Nanobody design against elongation factor 1-beta

The target is elongation factor 1-beta, or a domain of it: MGEVAAVYKIMLDMEKKEHIKDILKEIGAREIQEEPIGFGITALKVIFILEDSSGNTEELEKKINKIEGINSVQVEGVSLV

The starting nanobody, numbered sequentially along its chain, is: QVQLVESGGGLVQAGGSLRLSCAVSGRTFSTSAVGWFRQAPGKEREFVATILWNVGRALYADSVKGRFTISRDTAKNMVFLQMNSLKIEDTALYYCAVSTSRWIDMTNPEATYAYWGQGTQVTVSS

Predicted starting complex, target first:
Amino acid sequence: MGEVAAVYKIMLDMEKKEHIKDILKEIGAREIQEEPIGFGITALKVIFILEDSSGNTEELEKKINKIEGINSVQVEGVSLV
Amino acid sequence: QVQLVESGGGLVQAGGSLRLSCAVSGRTFSTSAVGWFRQAPGKEREFVATILWNVGRALYADSVKGRFTISRDTAKNMVFLQMNSLKIEDTALYYCAVSTSRWIDMTNPEATYAYWGQGTQVTVSS
């Protein structure tokens, strides 16, 4: 039974960064990394482990996009674990 | 050796549907994903959809979300692309492709896929 690691790049309002990180942990983020992108702006690189379950990817993106302060959510890739 | 044969292309009116098939032969344990790409005249080939073989999870380009559905039949080693609500801009040569990479790079998906079929033409008319 294979698991999938999904990696997202999240752009956000910097003043809400710590609150957003807390919500991402609550949603089930396995790892959250801060990624400096220049000019004092930080993106989040967020890793989720997805089990074999239909619909999880779209539902996850919807949950993330509902968090106040999220500017964009982009999937960077998926890895078979 | 992986070999890919696409079928199901054709001429269809806008708003119509087509179902593409991809027969994958020579598949090994290393196959991680099977995907669909398309290339319109004068444009670069672009990602359409992919399915992660072992788990059956699908990913879609934004331009086709809600209209296209990728699926697989593991017993027959086949992948399908159900295309509904077709638009003129969906006109393209559609390629089936296989990745053996552990990482499927969605920022540059084409580079992740090593084996390619010959393509099947989809033409959407007004």
């Amino acid at each position: 039974m294979g698991e999938v690691a999904a990696v997202y790049k999240i752009m956000l309002d910097m003043e809400k960064k710590e609150h957003i990180k807390d919500i991402l942990k609550e949603i089930g983020a396995r790892e959250i990394q801060e990624e400096p992108i220049g000019f004092g702006i930080t993106a989040l690189k967020v890793i989720f482990i997805l089990e074999d379950s239909s619909g999880n990817t779209e539902e996850l993106e919807k949950k993330i996009n509902k968090i106040e302060g999220i500017n964009s959510v982009q999937v960077e890739g998926v890895s078979l674990v | 050796q992986v070999q890919l044969v696409e079928s199901g292309g054709g001429l269809v009116q806008a708003g119509g549907s087509l179902r593409l098939s991809c027969a994958v032969s020579g598949r090994t344990f290393s196959t991680s994903a099977v995907g669909w790409f398309r290339q319109a005249p004068g444009k670069e080939r672009e990602f359409v959809a992919t399915i992660l073989w072992n788990v059956g999870r699908a990913l879609y380009a934004d331009s086709v979300k809600g209209r296209f559905t990728i699926s697989r039949d593991t017993a027959k080693n086949m992948v399908f692309l159900q295309m509904n609500s077709l638009k003129i801009e969906d006109t393209a040569l559609y390629y089936c492709a296989v990745s053996t990479s552990r990482w499927i790079d969605m920022t540059n998906p084409e580079a992740t896929y090593a084996y390619w079929g010959q393509g099947t033409q989809v033409t959407v008319s007004s």

All structures and outcomes here are computed predictions, and real binding may differ.

1. What happens when the binder's tryptophan 103, in CDR3, is changed to arginine? The variant scores below the starting design, which remains the template. Trp103 lies against the target's Val7 and the strand from Glu76 to Ser79, whereas arginine only grazes that strand and loses Val7. A broad ring probably covers this surface better than a thin, charged chain.

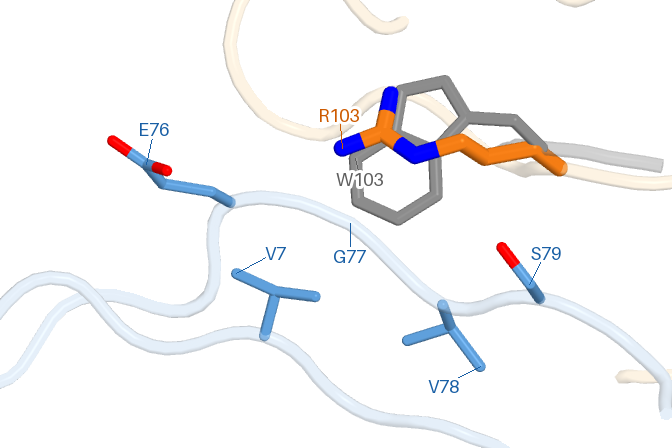
Tryptophan 103 to arginine, with the old side chain gray, the new one orange, and the target's Val7 and Glu76 to Ser79 blue. Here and below, any dashes link polar atoms that lie close in one sampled model; the text goes by what most predictions agree on, which may be fewer bonds.

2. What if leucine 52 to glycine and leucine 59 to isoleucine, in CDR2, are combined with arginine 102 to lysine in CDR3? Predicted affinity decreases sharply, and the binder can no longer be placed reliably. In the template, Leu52 touches the target's Val4, Val78 and Leu80, Leu59 touches Val78, and Arg102 hydrogen-bonds to Ser79 and Leu80. Glycine may leave a hydrophobic gap, but this round cannot separate the three changes.

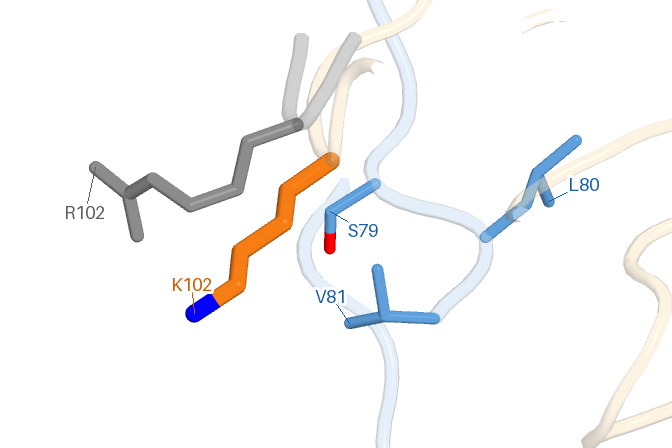
Arginine 102 to lysine, with the target's Ser79, Leu80 and Val81.

3. How does changing methionine 106 to arginine, in CDR3, affect the design? It scores far below the template, with no dependable binding geometry. Met106 rests on the target's Val75, Glu76 and Gly77, and its backbone pairs with that of Glu76. Despite the nearby glutamate, a charged side chain seems poorly suited to this spot.

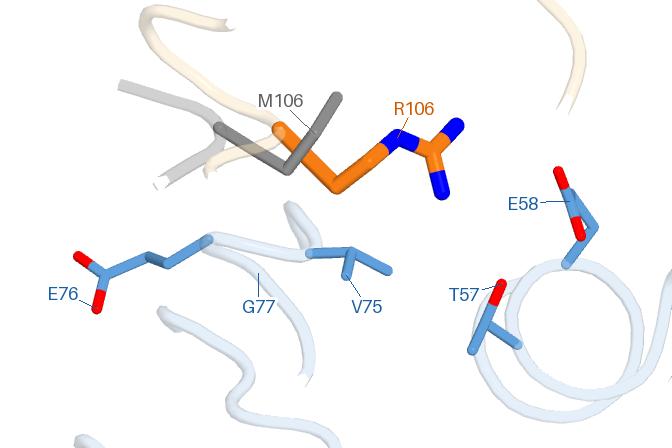
Methionine 106 to arginine, with the target's Thr57, Glu58 and Val75 to Gly77.

4. What comes of changing arginine 57 to leucine in CDR2? The change is predicted to boost binding, and this design becomes the template. Arginine touches the target's Leu50 and hydrogen-bonds to the backbone of Glu51. Leucine instead settles against the target's Val4, Gly55, Asn56 and Thr57. Burying a nonpolar side chain here appears to be worth more than the lost hydrogen bond.

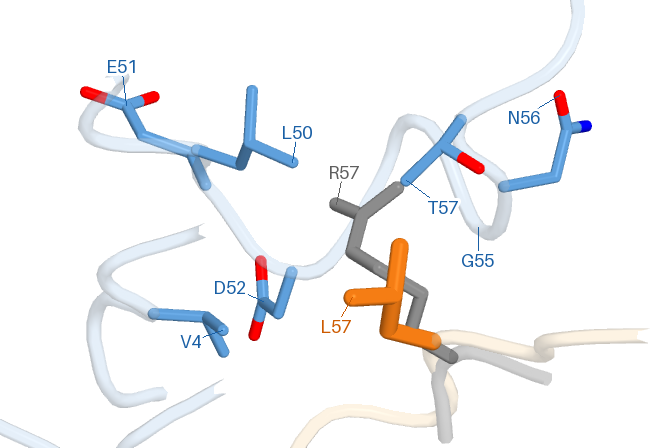
Arginine 57 to leucine, with the target's Val4, Leu50 to Asp52 and Gly55 to Thr57.

5. How does the design respond to methionine 106 to leucine? Predicted affinity decreases, so methionine stays. Leucine keeps the target's Val75 and Glu76, including the backbone pairing, but loses Gly77. Elsewhere, the binder's Leu57 leaves the target's Asn56, and backbone hydrogen bonds from the binder's Ala58 and Arg102 to the target's Gly55 and Ser79 disappear. In this template, the branched side chain may shift how the loops sit.

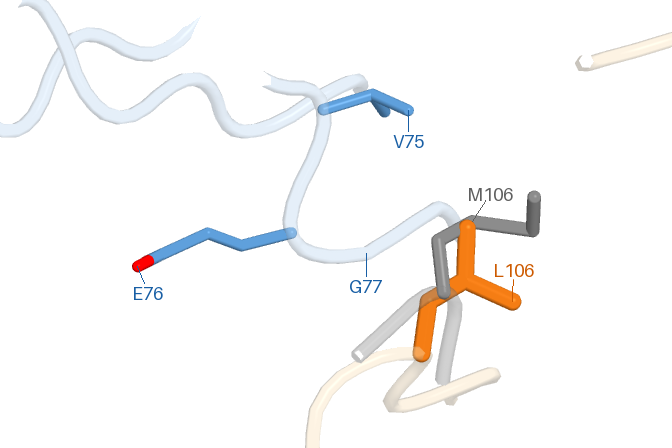
Methionine 106 to leucine, with the target's Val75, Glu76 and Gly77.

6. What follows from making leucine 57 to tyrosine, leucine 59 to lysine and arginine 102 to tyrosine together? The trio is predicted to diminish binding greatly, and the complex becomes uncertain. The changes replace the binder's Leu57 beside the target's Val4 and Thr57, Leu59 on Val78, and Arg102 at Ser79 and Leu80. A charge next to Val78 could be costly, though any of the three might contribute.

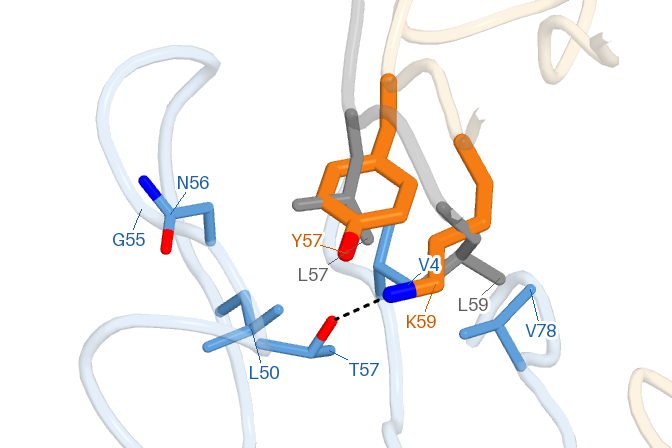
Leucine 57 to tyrosine and leucine 59 to lysine, with the target's Val4, Leu50, Gly55 to Thr57 and Val78.

7. What does leucine 59 to tyrosine do? The variant scores about level with the template and is not kept. Leucine meets only the target's Val78, while tyrosine also reaches Thr57 and Val75 and hydrogen-bonds to Tyr8. Its neighbors rearrange: the binder's Leu57 trades the target's Val4 and Asn56 for Leu50, and the binder's Val55 loses the target's Asp52. These gains and losses may cancel.

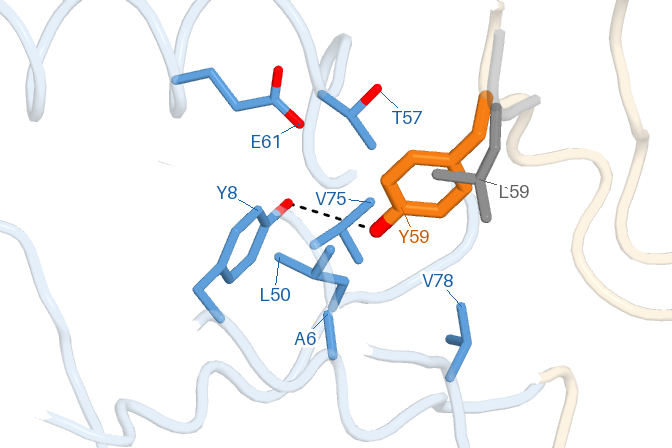
Leucine 59 to tyrosine, with target residues including Tyr8, Thr57, Val75 and Val78.

8. What is the effect of isoleucine 104 to glycine in CDR3? Predicted affinity decreases steeply, and no trustworthy complex emerges. Ile104 lies against the target's Val78 and pairs with it backbone to backbone. Glycine could in principle make the same hydrogen bond, but its flexibility and lack of a side chain probably make that strand-like arrangement harder to hold.

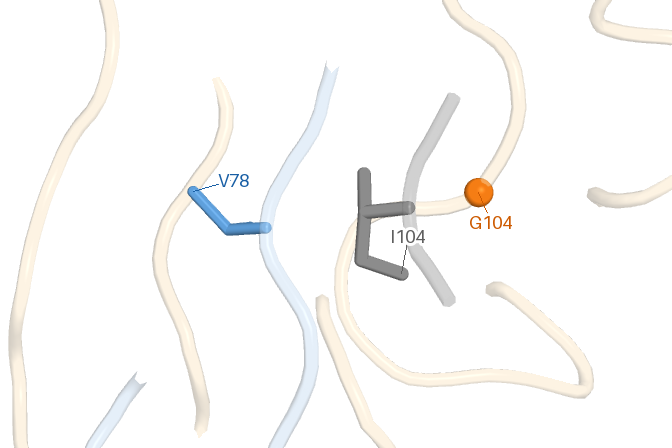
Isoleucine 104 to glycine, laid onto the template's pose, with the target's Val78.

9. How does threonine 107 to asparagine, in CDR3, compare? Predicted affinity is essentially unchanged, and threonine stays. Thr107 leans on the target's Glu76, which asparagine merely brushes. This side-chain contact seems to contribute little.

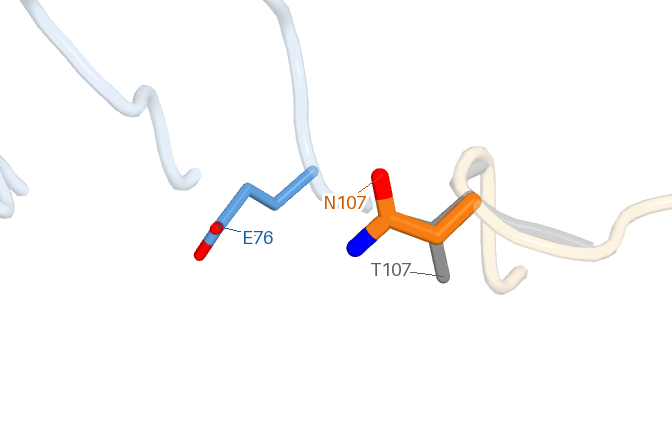
Threonine 107 to asparagine, with the target's Glu76.

10. What results from valine 55 to lysine in CDR2, together with arginine 102 to valine and tryptophan 103 to asparagine? The design scores far below the template. Lys55 keeps the target's Val4 but loses Gly2 and Asp52. Val102 retains only the backbone pairing with the target's Leu80, and Asn103 exchanges tryptophan's broad coverage for a hydrogen bond to Ser79. Losing the ring is a plausible cause, given round 1, but the other changes may share the cost.

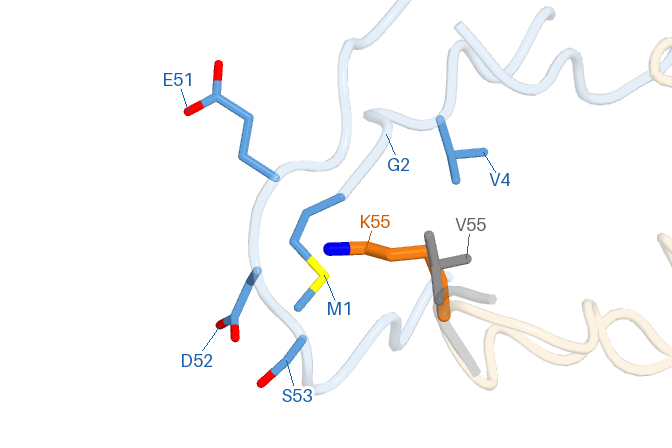
Valine 55 to lysine, with target residues including Gly2, Val4 and Asp52.

11. Does changing leucine 57 to phenylalanine make a difference? The two designs score about the same, so leucine remains. The ring keeps the target's Val4 and Thr57 and gains Leu50 in place of Gly55 and Asn56. The binder's Ala58 and Arg102 lose their backbone pairings with the target's Gly55 and Leu80. There seems to be room for a larger nonpolar residue, but no net reward.

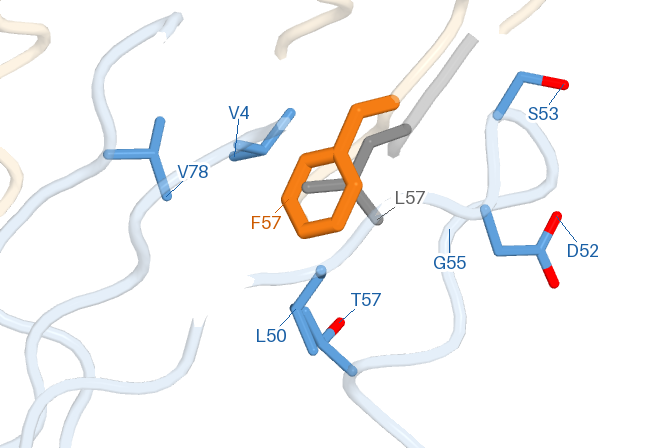
Leucine 57 to phenylalanine, with target residues including Val4, Leu50, Gly55 and Thr57.

12. What happens with leucine 52 to isoleucine? Predicted affinity increases, making this the new template. Isoleucine keeps the target's Val78 but gives up Val4. Around it, the binder's Ser32, Val55 and Leu57 gain the target's Leu80, Glu51 and Leu50, respectively. Leu57 also loses the target's Val4 and Asn56, and the binder's Ala58 loses its bond to Gly55. The loops may be better seated, but these mixed exchanges do not clearly explain the gain.

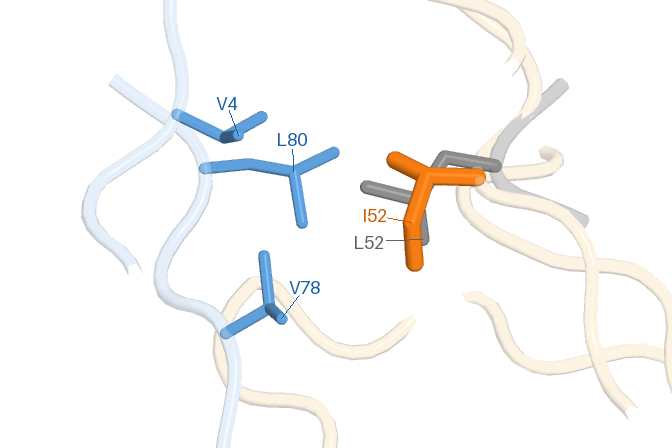
Leucine 52 to isoleucine, with the target's Val4, Val78 and Leu80.

13. How do isoleucine 52 to asparagine, arginine 102 to lysine and tryptophan 103 to phenylalanine fare together? They are predicted to diminish binding severely, leaving the binder's position unresolved. A polar amide replaces the residue resting on the target's Val78, a shorter side chain replaces the one reaching Leu80's backbone, and a smaller ring replaces the one spanning Val7 and Glu76 to Ser79. Weaker nonpolar packing is a reasonable guess, though no change is isolated.

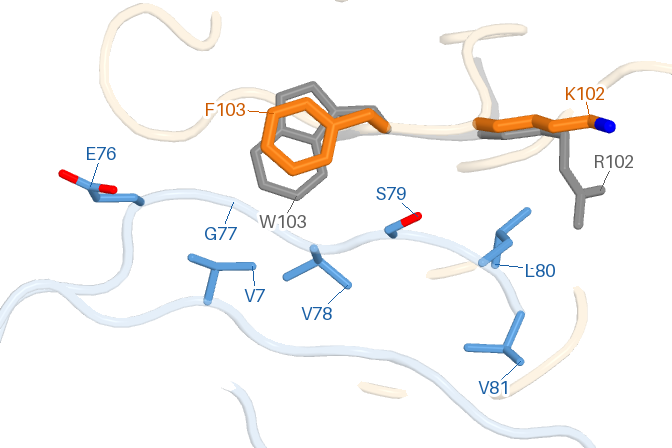
Tryptophan 103 to phenylalanine and arginine 102 to lysine, with the target's Val7 and Glu76 to Val81.

14. What about leucine 57 to isoleucine, leucine 59 to tyrosine and methionine 106 to leucine in one design? It scores above the template and replaces it, carrying all three changes forward. Ile57 keeps the target's Leu50 and Thr57. Where Leu59 only skims the target's Thr57 and Val78, tyrosine presses against both, reaches Val75 and hydrogen-bonds to Tyr8. Leu106 loses its packing on the target's Glu76 but keeps the backbone pairing, and the binder's Ala58 gains a hydrogen bond to the target's Thr57. Tyr59 alone was neutral and Leu106 alone unfavorable in an earlier template, so their value probably depends on their neighbors, and none can take sole credit.

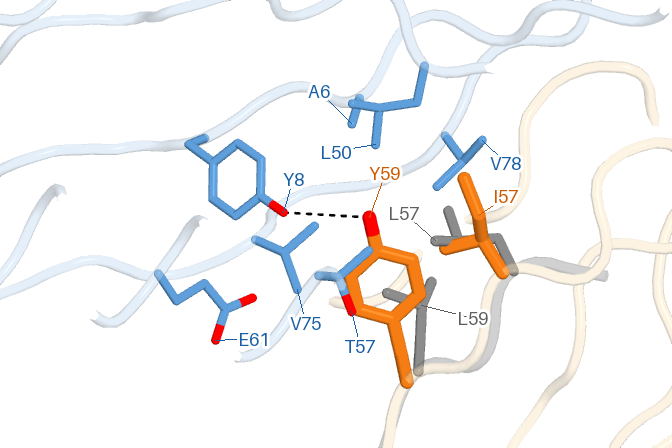
Leucine 57 to isoleucine and leucine 59 to tyrosine, with target residues including Tyr8, Leu50, Thr57, Val75 and Val78.

15. What does isoleucine 104 to lysine bring? A large decrease in predicted affinity follows, with no credible placement of the binder. In this template, Ile104 engages the target through its backbone pairing with Val78. Isoleucine branches close to the backbone and favors an extended shape, so a flexible, charged lysine may support that pairing poorly.

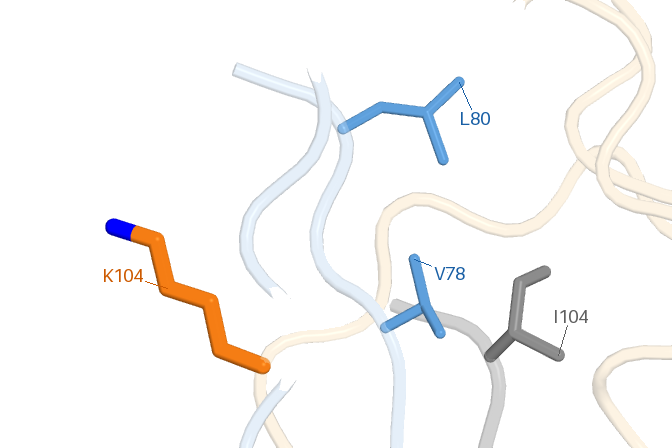
Isoleucine 104 to lysine, laid onto the template's pose, with the target's Val78 and Leu80.

16. What if serine 32 to phenylalanine, in CDR1, joins arginine 102 to tyrosine and leucine 106 to tyrosine? The variant scores far below the template. Phe32 makes less contact with the target's Leu80 than serine does, and Tyr102 keeps the backbone pairing there but loses arginine's other contacts with Leu80 and Val81. Tyr106 spreads across the target's Val75 to Val78, while the binder's Tyr59 loses the target's Thr57 and Val78. Crowding is possible, but cannot be pinned on one ring.

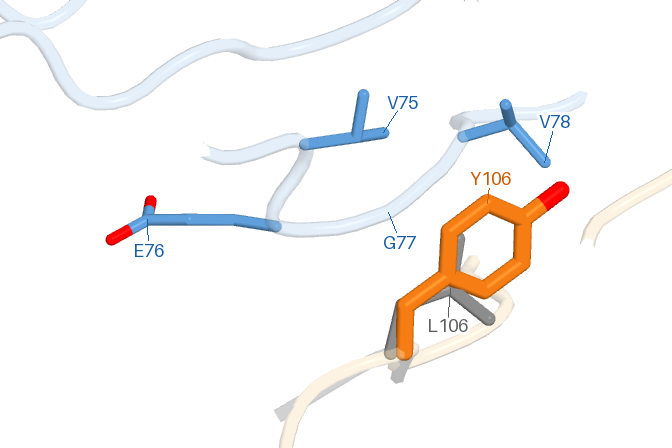
Leucine 106 to tyrosine, with the target's Val75 to Val78.

17. What does arginine 102 to lysine do by itself? Predicted affinity holds about steady, and arginine is retained. Lysine preserves the backbone pairing with the target's Leu80, but loses the packing there and the side-chain hydrogen bonds to the backbone of Leu80 and Val81. Those extras appear dispensable, which suggests that the accompanying changes drove the losses in rounds 2 and 13, although the templates differ.

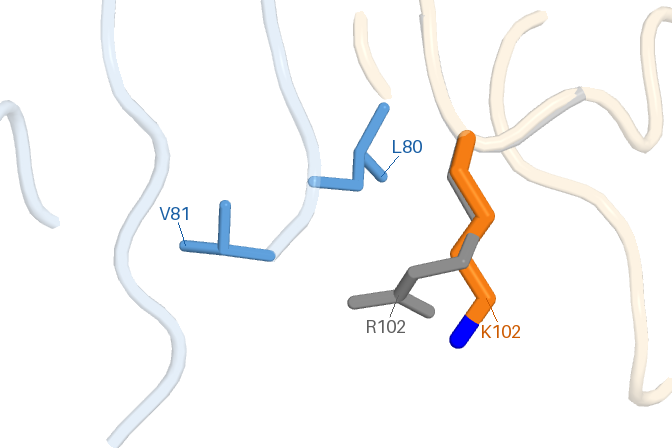
Arginine 102 to lysine, with the target's Leu80 and Val81.

18. How does isoleucine 104 to tyrosine turn out? It is predicted to diminish binding greatly, and the template stands. Tyrosine keeps the backbone pairing with the target's Val78 and adds packing on Val78 and Leu80, while the binder's Arg102 loses a hydrogen bond to Leu80's backbone. These contacts hardly explain so large a drop. Taken with glycine and lysine, the result suggests that isoleucine's particular shape matters.

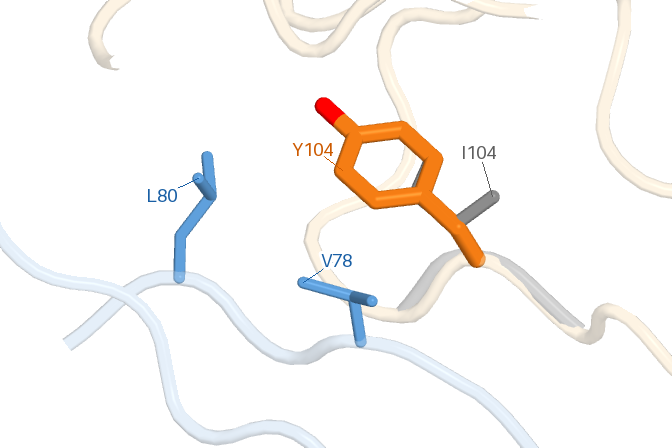
Isoleucine 104 to tyrosine, with the target's Val78 and Leu80.

The best design overall comes from round 14. It scores far above the start, has a confidently predicted interface, and differs in carrying Ile52, Ile57, Tyr59 and Leu106.

Its sequence is: QVQLVESGGGLVQAGGSLRLSCAVSGRTFSTSAVGWFRQAPGKEREFVATIIWNVGIAYYADSVKGRFTISRDTAKNMVFLQMNSLKIEDTALYYCAVSTSRWIDLTNPEATYAYWGQGTQVTVSS

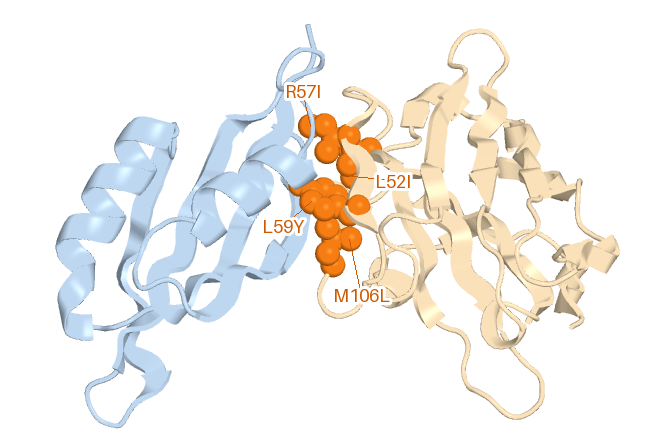
The final complex, with the target pale blue, the binder pale orange and the side chains that differ from the start as orange spheres.

The predictions favor a binder whose CDR3 runs along the target's strand from Val75 to Leu80, pairing backbones through binder positions 102, 104, 106 and 107. They favor tryptophan's broad ring at 103, isoleucine at 104, and methionine or leucine at 106, depending on the surrounding residues. Position 102 accepts arginine or lysine, and 107 accepts threonine or asparagine.

In CDR2, the predictions favor nonpolar side chains: isoleucine at 52 against the target's Val78, and leucine, isoleucine or phenylalanine at 57 near the target's Leu50 and Thr57. Tyrosine at 59 reaches the target's Tyr8, but accompanies a predicted gain only in combination.

The choices to avoid, on these predictions, are arginine at binder positions 57, 103 and 106, and glycine, lysine or tyrosine at 104. Glycine or asparagine at 52, lysine at 55 or 59, and several new rings at once are also suspect, though they appear only in combined changes.